The starting design is a 74-residue minibinder directed at a bacterial GIY-YIG catalytic domain protein. Nothing here rests on measurement: every structure and every outcome is a computed prediction.

Target sequence: MTTFGKSIRIYLRDGIITEIKVGEIVNQTIQSIACSRNRVSELANYSESQRPGVYFLFGLDEKPKAYIGEAENVYDRIQQHIKGKDFWNEVIFFVSKDENLTKAHVKYLESRLIEMAFSTKRYTIKNKTRPPLPTLPAADRDAIEEFLTYIKLLIGVLGHNF

Starting binder sequence: SRAEQERRKRELKAFLERPLAAPGLRRLLREEIGAIEIDVEPEDDPENPGGLIAHIFITPADATAGEVAALKNQ

This is the structural model for those sequences.
């Protein structure tokens, strides 16, 4: 994080905290969208959902549960999970506003986030495997590690102690 | 409508205040935090009436007044 602080924006199209929330950090490319399971069809109205990214499926019933994934098209992947997984009631996904994240970037983020999730033990992690960490050029790795810190910040702001 | 907007502003602010007060989030930031400010305003968009935007400013403990002002004017 920089030495002069952070400016974070959370936008609610309808002003209702249980509906879709769009998050960003000023001067950063990251954008997050948090959406309840019963509203995922509305993501079709958010062009950000058609981008490559990483996502979290959260279940808040008895014990907090999480699944972490990556996709070239986040919307299409979330639609598959409506049919394939029943533990979750909220999705939060992260994309880049400017340049799309590459295949290597989203796989790197996924691997790092899954490892962190197992290490912290605050959520029951529904992932069955720990994918290997891709090798990135040093400048790419440094930029993606910074993006990862912003994911952690936005997840926390959106109410998850991940 | 005006009363409902004010209620929704209070709800959004309260929603954000809880995680921002939590020790876990402060440890994540890794710097000494001086202040966290949350301003909630209507988002003026005719296609989305009733929209709200929250601006959250997190300043480090050693930030100058000029740095705080610059952060808020981004």
């Amino acid at each position: 994080m920089t030495t002069f602080g952070k400016s974070i924006r959370i936008y609610l199209r309808d002003g209702i905290i249980t509906e879709i929330k769009v998050g960003e950090i000023v001067n950063q490319t990251i954008q997050s969208i948090a959406c309840s399971r019963n509203r995922v069809s509305e993501l079709a109205n958010y062009s950000e959902s058609q981008r490559p990214g990483v996502y979290f499926l959260f279940g808040l019933d008895e014990k907090p549960k999480a699944y972490i994934g990556e996709a070239e098209n986040v919307y299409d992947r979330i639609q598959q999970h409506i049919k394939g997984k029943d533990f979750w009631n909220e999705v939060i996904f992260f994309v880049s506003k400017d340049e799309n994240l590459t295949k290597a970037h989203v796989k790197y983020l996924e691997s790092r986030l899954i490892e962190m999730a197992f290490s912290t033990k605050r959520y029951t992690i529904k992932n069955k495997t720990r994918p290997p960490l891709p090798t990135l050029p040093a400048a790419d790795r440094d930029a993606i590690e910074e993006f990862l810190t912003y994911i952690k910040l936005l997840i926390g702001v959106l109410g998850h102690n991940f | 409508s005006r009363a409902e907007q004010e209620r929704r502003k209070r709800e959004l602010k309260a929603f954000l205040e809880r995680p921002l007060a939590a020790p876990g989030l402060r440890r994540l930031l890794r710097e000494e935090i001086g202040a966290i400010e949350i301003d909630v305003e209507p988002e003026d968009d005719p296609e989305n009436p009733g929209g709200l935007i929250a601006h959250i400013f997190i300043t480090p403990a050693d930030a100058t007044a000029g740095e705080v002002a610059a952060l808020k004017n981004q």

Strand 2 of the binder lies alongside a strand near the target's N-terminus, with backbone hydrogen bonds joining binder G51, L52, A54, I56 and I58 to target R13, L12, I10, I8 and K6, respectively. On helix 1, binder R8, L12 and F15 cover the target segment from L12 to K21, while binder P19 meets target V157 and G159. Helix 2 sets binder L25, L28 and L29 against the target helix bearing K152, L153 and G156. Near the binder's C-terminus, L71 rests on target G5 to S7, and Q74 reaches target V26 and N27.

Each trial makes one mutation in the binder and is compared with the reference, the best design up to that point.

## Trial 1: R8N

R8N, in helix 1, scores about level with the starting design. The arginine hydrogen-bonds to the backbone of target D14 and leans on I16, whereas the shorter asparagine contacts only target G15. A close approach between the like charges of binder R30 and target K152 also disappears. These changes may be minor or may offset each other, and the mutation is not kept.

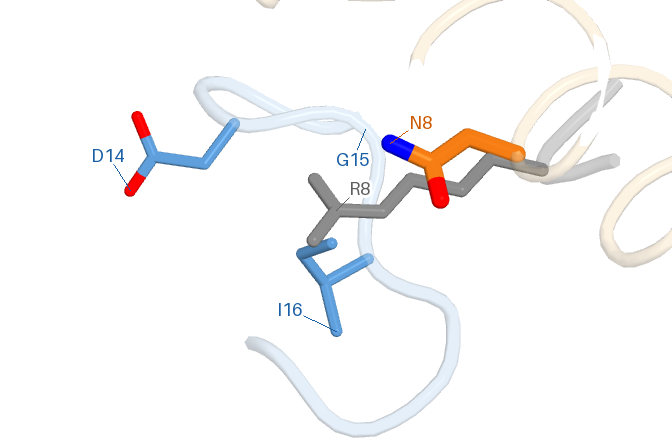
R8N beside target D14, G15 and I16, with the old side chain in gray, the new one in orange and target residues in blue. Here and below, any dashes link polar atoms that lie close in one sampled model; the description keeps to bonds found in a majority of the models.

## Trial 2: I56F

With I56F in strand 2, the modelled interface deteriorates. Phenylalanine preserves the backbone bond and side-chain contact with target I8 and extends to target I10 and V157. Some contacts form elsewhere, but in helix 1, binder R8, L12 and P19 lose their packing against target I16, I17 and V157, respectively. The larger ring may crowd the space where that helix settles, so I56 stays.

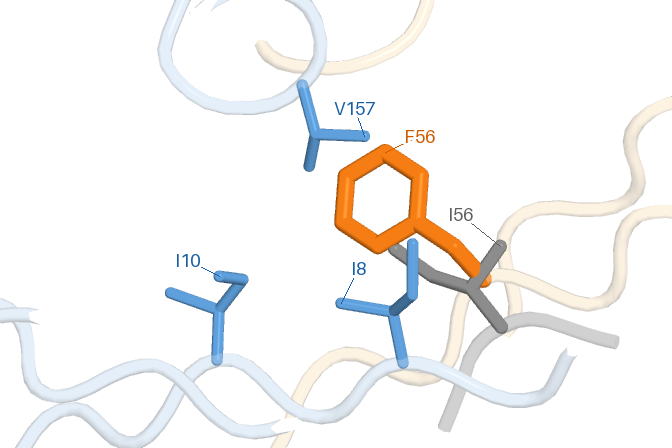
I56F with target I8, I10 and V157.

## Trial 3: I33F

I33F, in helix 2, makes the design more likely to bind, by the model. Isoleucine here has no persistent contact with the target, but phenylalanine lies against target K6, whose long aliphatic stem can suit a nonpolar partner.

Elsewhere, binder E32, I53 and H55 gain contacts with target T149, Y11 and R9, and binder R30 is no longer near the like charge of target K152. Binder R8 and E43 let go of target I16 and Y11. The benefit plausibly reflects both the longer reach and this wider adjustment. The I33F design becomes the reference.

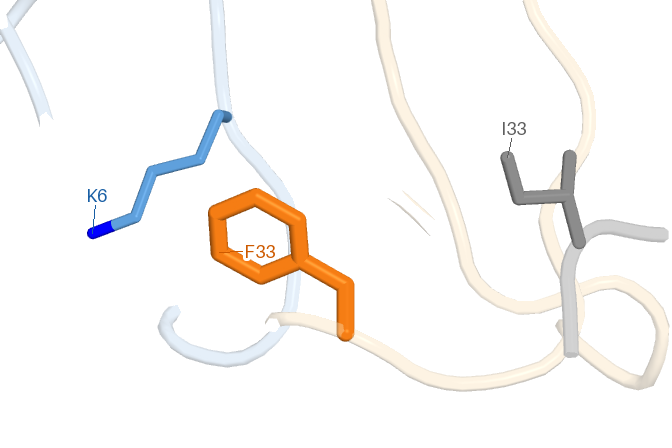
I33F next to target K6, with the old binder superimposed on the new pose.

## Trial 4: P19N

P19N, in helix 1, scores above the I33F reference. Asparagine retains the proline's contacts with target V157 and G159 and adds a hydrogen bond to the V157 backbone. Binder G24 also gains a backbone hydrogen bond to target N161. Carbonyls at the end of a helix often lack partners, so an amide donor, which proline cannot offer, probably suits this end of the target helix. The reference now carries P19N/I33F.

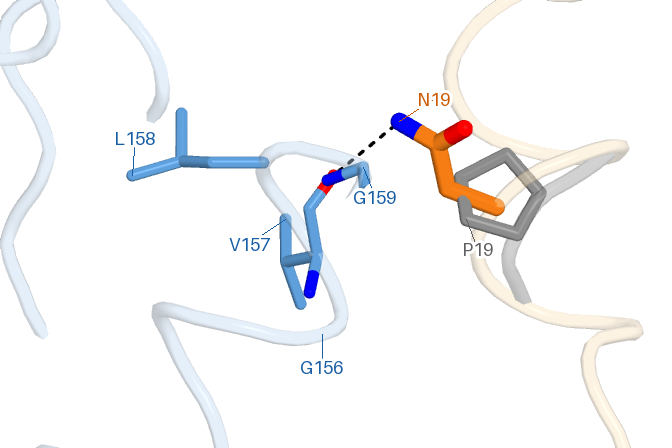
P19N with target G156, V157, L158 and G159.

## Trial 5: F15Y

F15Y leaves the modelled interface about as good as before. Either ring on helix 1 sits against target I17 and K21, and tyrosine adds a hydrogen bond to the backbone of target L158. That bond may only repay the cost of taking the hydroxyl out of water. The reference keeps F15.

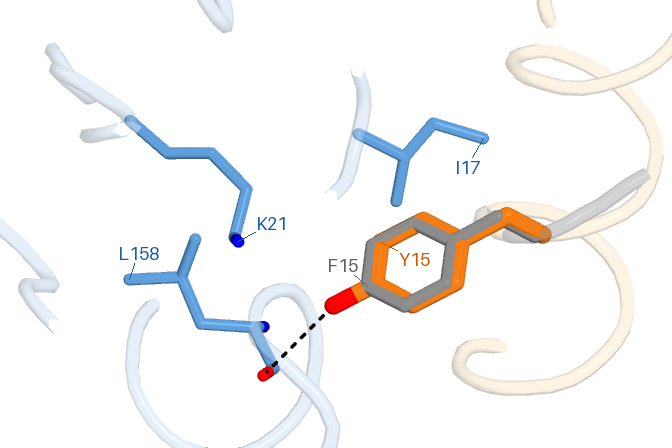
F15Y among target I17, K21 and L158.

## Trial 6: L28A

L28A, in helix 2, scores on a par with the reference and is not adopted. Alanine gives up the leucine's contacts with target K152 and L153. Binder L25 also parts from target L153 and V157, and binder G24 loses its bond to target N161, while binder Q74 gains one to target N27. The contacts do not explain why so much lost packing is tolerated.

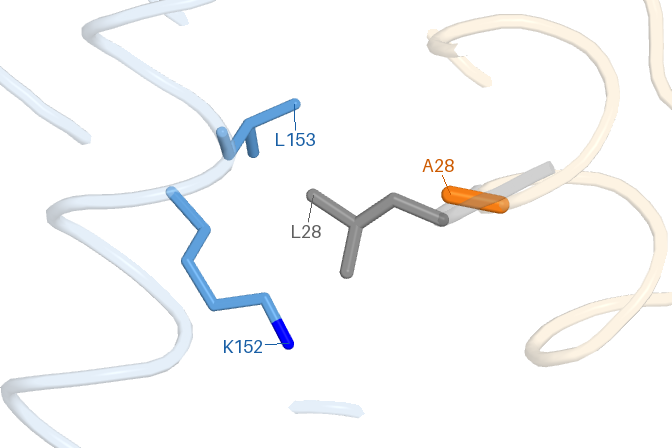
L28A opposite target K152 and L153.

## Trial 7: P23K

After P23K in helix 2, predicted binding is essentially unchanged. The proline only grazes target N161, and lysine finds no lasting partner on the target. With so little contact either way, the new charge appears to have nothing to act on. P23 remains.

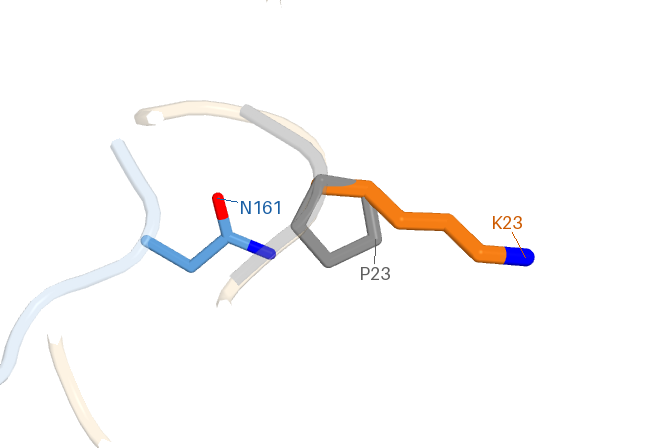
P23K near target N161.

## Trial 8: G24Y

G24Y, in helix 2, scores neither clearly above nor below the reference. The backbone bond to target N161 survives, and tyrosine adds a hydrogen bond to the backbone of target K152 while lying against K152, G156, N161 and F162. There is evidently room for a ring, but the contacts leave its lack of benefit unexplained. Glycine is retained.

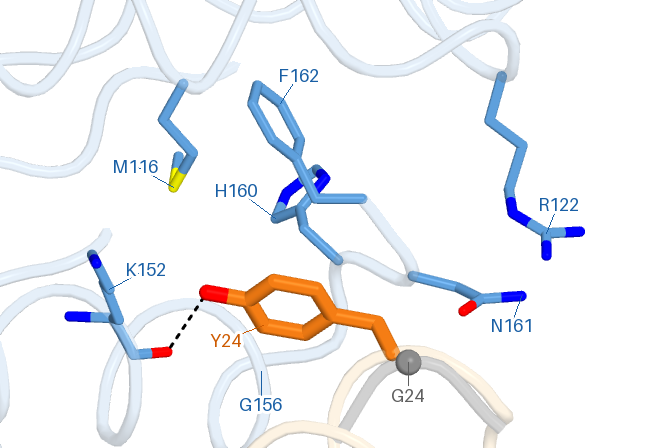
G24Y with surrounding target residues, including K152, G156, N161 and F162.

## Trial 9: R8K

The conservative mutation R8K makes no appreciable difference to the modelled interface. Lysine maintains the hydrogen bond from helix 1 to the backbone of target D14 and also touches G15. One long, positively charged donor seems able to stand in for another, and the reference is unchanged.

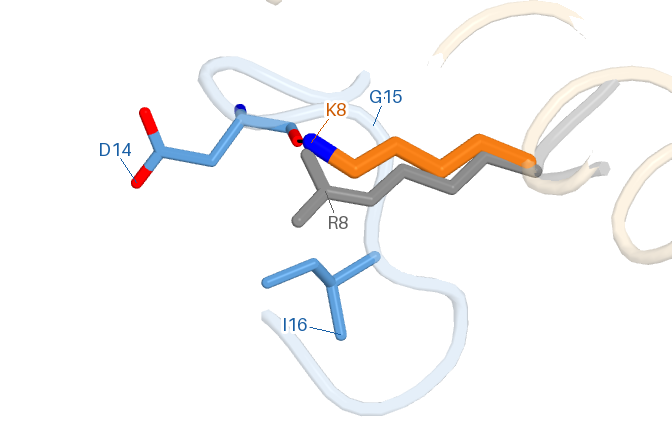
R8K beside target D14, G15 and I16.

## Trial 10: A22E

With A22E, in the loop between helices 1 and 2, the design is about as likely to bind, by the model. Alanine rests against target N161, whereas glutamate only brushes it, and the bond from binder G24 to that residue is lost. This suggests that contact with target N161 contributes little. The mutation is set aside.

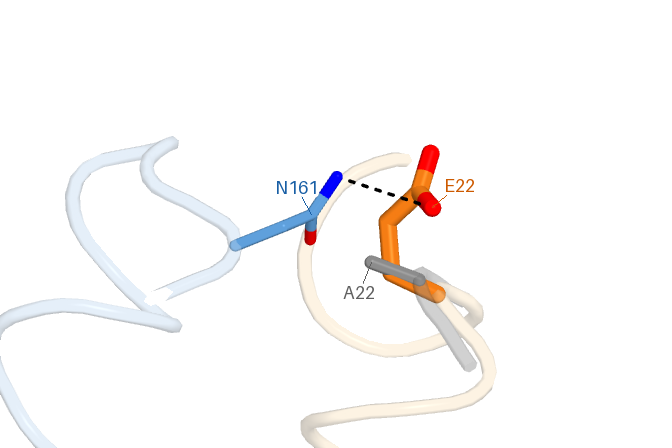
A22E next to target N161.

## Trial 11: I58L

I58L, in strand 2, scores much like the reference, which keeps its isoleucine. The side chain exchanges contact with target M1 for contact with K6, while the backbone bond to target K6 holds. The strand pairing, common to both isomers, probably matters more than where the side chain branches.

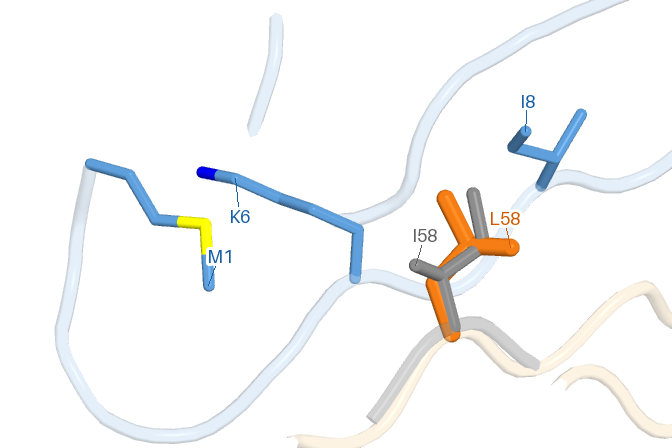
I58L with target M1, K6 and I8.

## Trial 12: E67I

On introducing E67I in helix 3, the modelled interface neither improves nor deteriorates noticeably. Glutamate and isoleucine both contact target F4. A hydrophobic side chain might seem the better partner for that ring, but the glutamate's methylene groups may already serve as well. E67 stays.

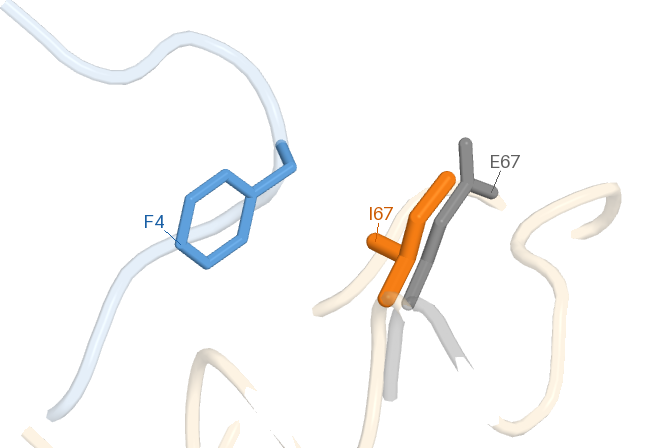
E67I beside target F4.

## Trial 13: E67D

E67D scores about the same as the reference and is not carried forward. Aspartate preserves the negative charge and, though a carbon shorter, still reaches target F4. The exact length of the acidic side chain appears unimportant here.

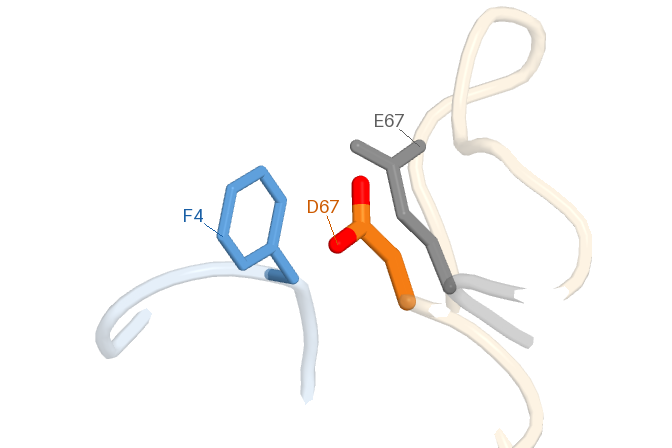
E67D beside target F4.

## Trial 14: P60Q

P60Q, at the end of strand 2, has little effect on predicted binding. Both residues lie against target F4, but glutamine, which has the backbone NH that proline lacks, also forms a main-chain hydrogen bond with it. Binder Q74 gains a bond to target N27. The longer strand pairing may be offset by the loss of proline's rigidity, and P60 is retained.

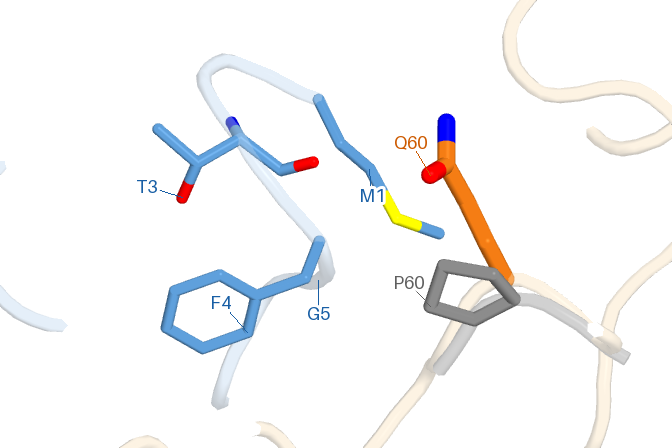
P60Q with target M1, T3, F4 and G5.

## Trial 15: R8M

R8M comes out level with the reference. Methionine touches target G15, but its side chain cannot donate the arginine's hydrogen bond to target D14. Since asparagine and lysine are also neutral at this position, that bond appears dispensable. Arginine remains in place.

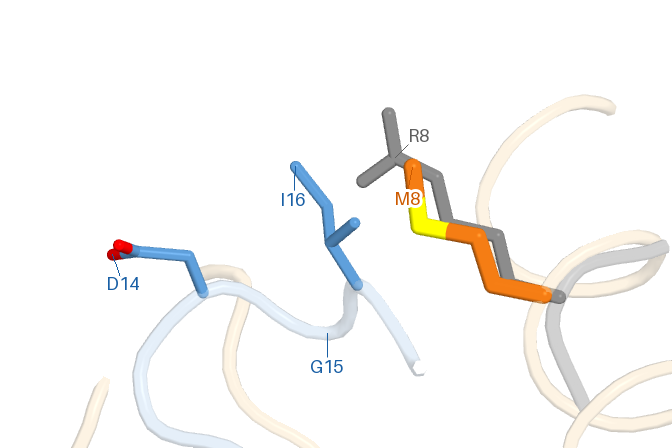
R8M beside target D14, G15 and I16.

## Trial 16: A54R

A54R, in strand 2, scores far below the reference and is discarded. The backbone bond to target I10 persists, but helix 1 loses part of its hold: binder L12 separates from target L12 and I17, and binder R8 no longer bonds to target D14. New contacts from binder F15, L52 and Q74 to target L158, L12 and N27 do not compensate. A likely explanation is that a long, charged side chain cannot fit this largely nonpolar junction without disturbing the helix.

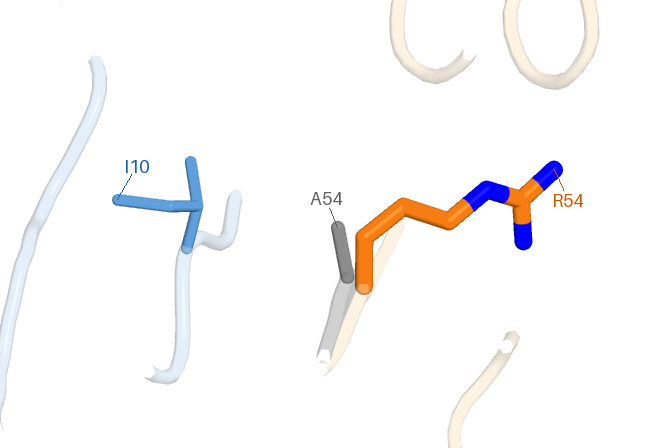
A54R opposite target I10.

## Trial 17: E67V

With E67V, the design is no more or less likely to bind, by the model. Valine loses the glutamate's regular contact with target F4. Because isoleucine and aspartate keep that contact and fare the same, this helix 3 position seems to contribute little. The reference stands.

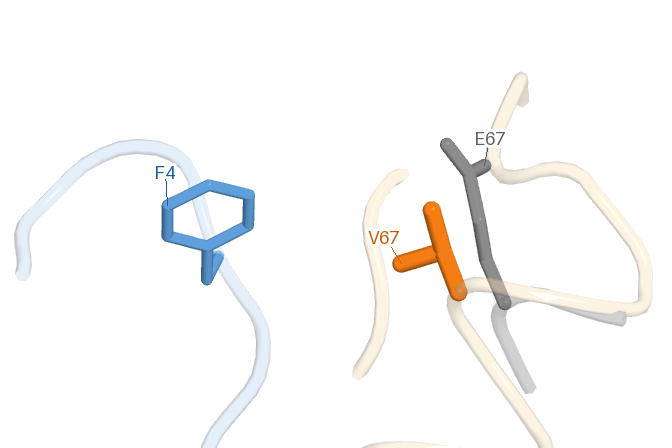
E67V near target F4.

## Trial 18: F33M

F33M, in helix 2, roughly matches the reference. Methionine keeps the contact with target K6 but not with M1. Binder L29 now touches target K6, binder E32 trades target T149 for a salt bridge to K6, and binder L71 meets target S7. Binder L28 and I56 lose target L153 and V157, respectively.

Phenylalanine and methionine both reach target K6 where isoleucine does not, which suggests that nonpolar reach matters more than aromaticity. F33 is kept.

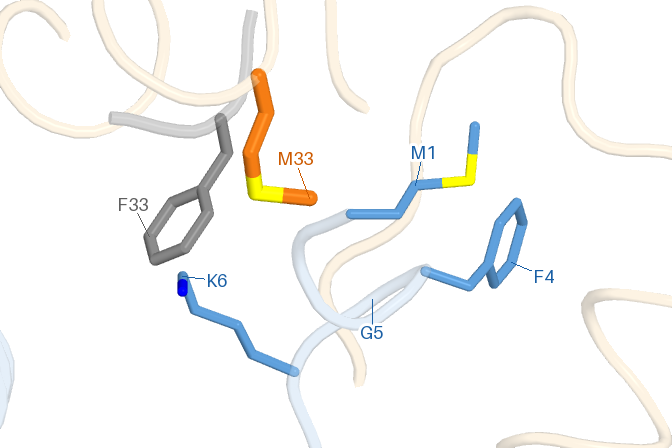
F33M with target M1, F4, G5 and K6.

## Trial 19: L52M

The modelled interface holds steady under L52M, in strand 2, and the mutation is not adopted. Like leucine, methionine pairs through its backbone with target L12 and rests on target G15, so the two seem interchangeable here. Binder R8 loses its bond to target D14, again at no evident cost.

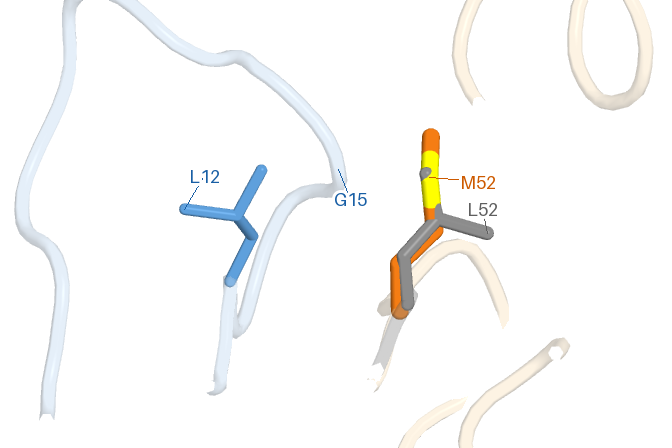
L52M with target L12 and G15.

## The final design

The best design overall is P19N/I33F. It scores above the starting design, and its interface is predicted with confidence.

Final binder sequence: SRAEQERRKRELKAFLERNLAAPGLRRLLREEFGAIEIDVEPEDDPENPGGLIAHIFITPADATAGEVAALKNQ

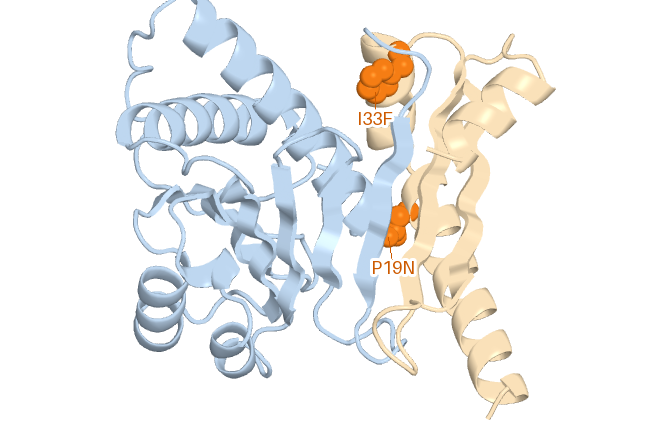
The final complex, with the target in pale blue, the binder in pale orange and the side chains changed by P19N/I33F as orange spheres.

## What the target wants from a binder

The predictions favor a binder strand that pairs with the target backbone from K6 to R13, supported by helices that cover the neighbouring nonpolar surface. Binder positions 51, 52, 54, 56 and 58 make the pairing. Small alanine suits position 54 and isoleucine suits 56, while 52 and 58 accept the similar hydrophobic residues tried. Binder L12, F15 and L16 cover target I10, L12, I17 and K21, and binder L25 lies on target L153, G156 and V157, although of these binder positions only 15 is tested.

The predicted gains come from an asparagine at binder position 19, able to hydrogen-bond to the backbone of target V157, and from a long nonpolar side chain at 33 that reaches target K6, where phenylalanine and methionine serve about equally. The substitutions tried at binder positions 8, 22, 23, 28 and 67 change little, as do added hydrogen bonds at 15, 24 and 60, so more contacts do not by themselves mean better predicted binding.

The predictions disfavor extra bulk in the middle of the paired strand. Phenylalanine at binder position 56 and, above all, arginine at 54 both preserve the local backbone bond, yet both cost helix 1 some of its contacts with the target.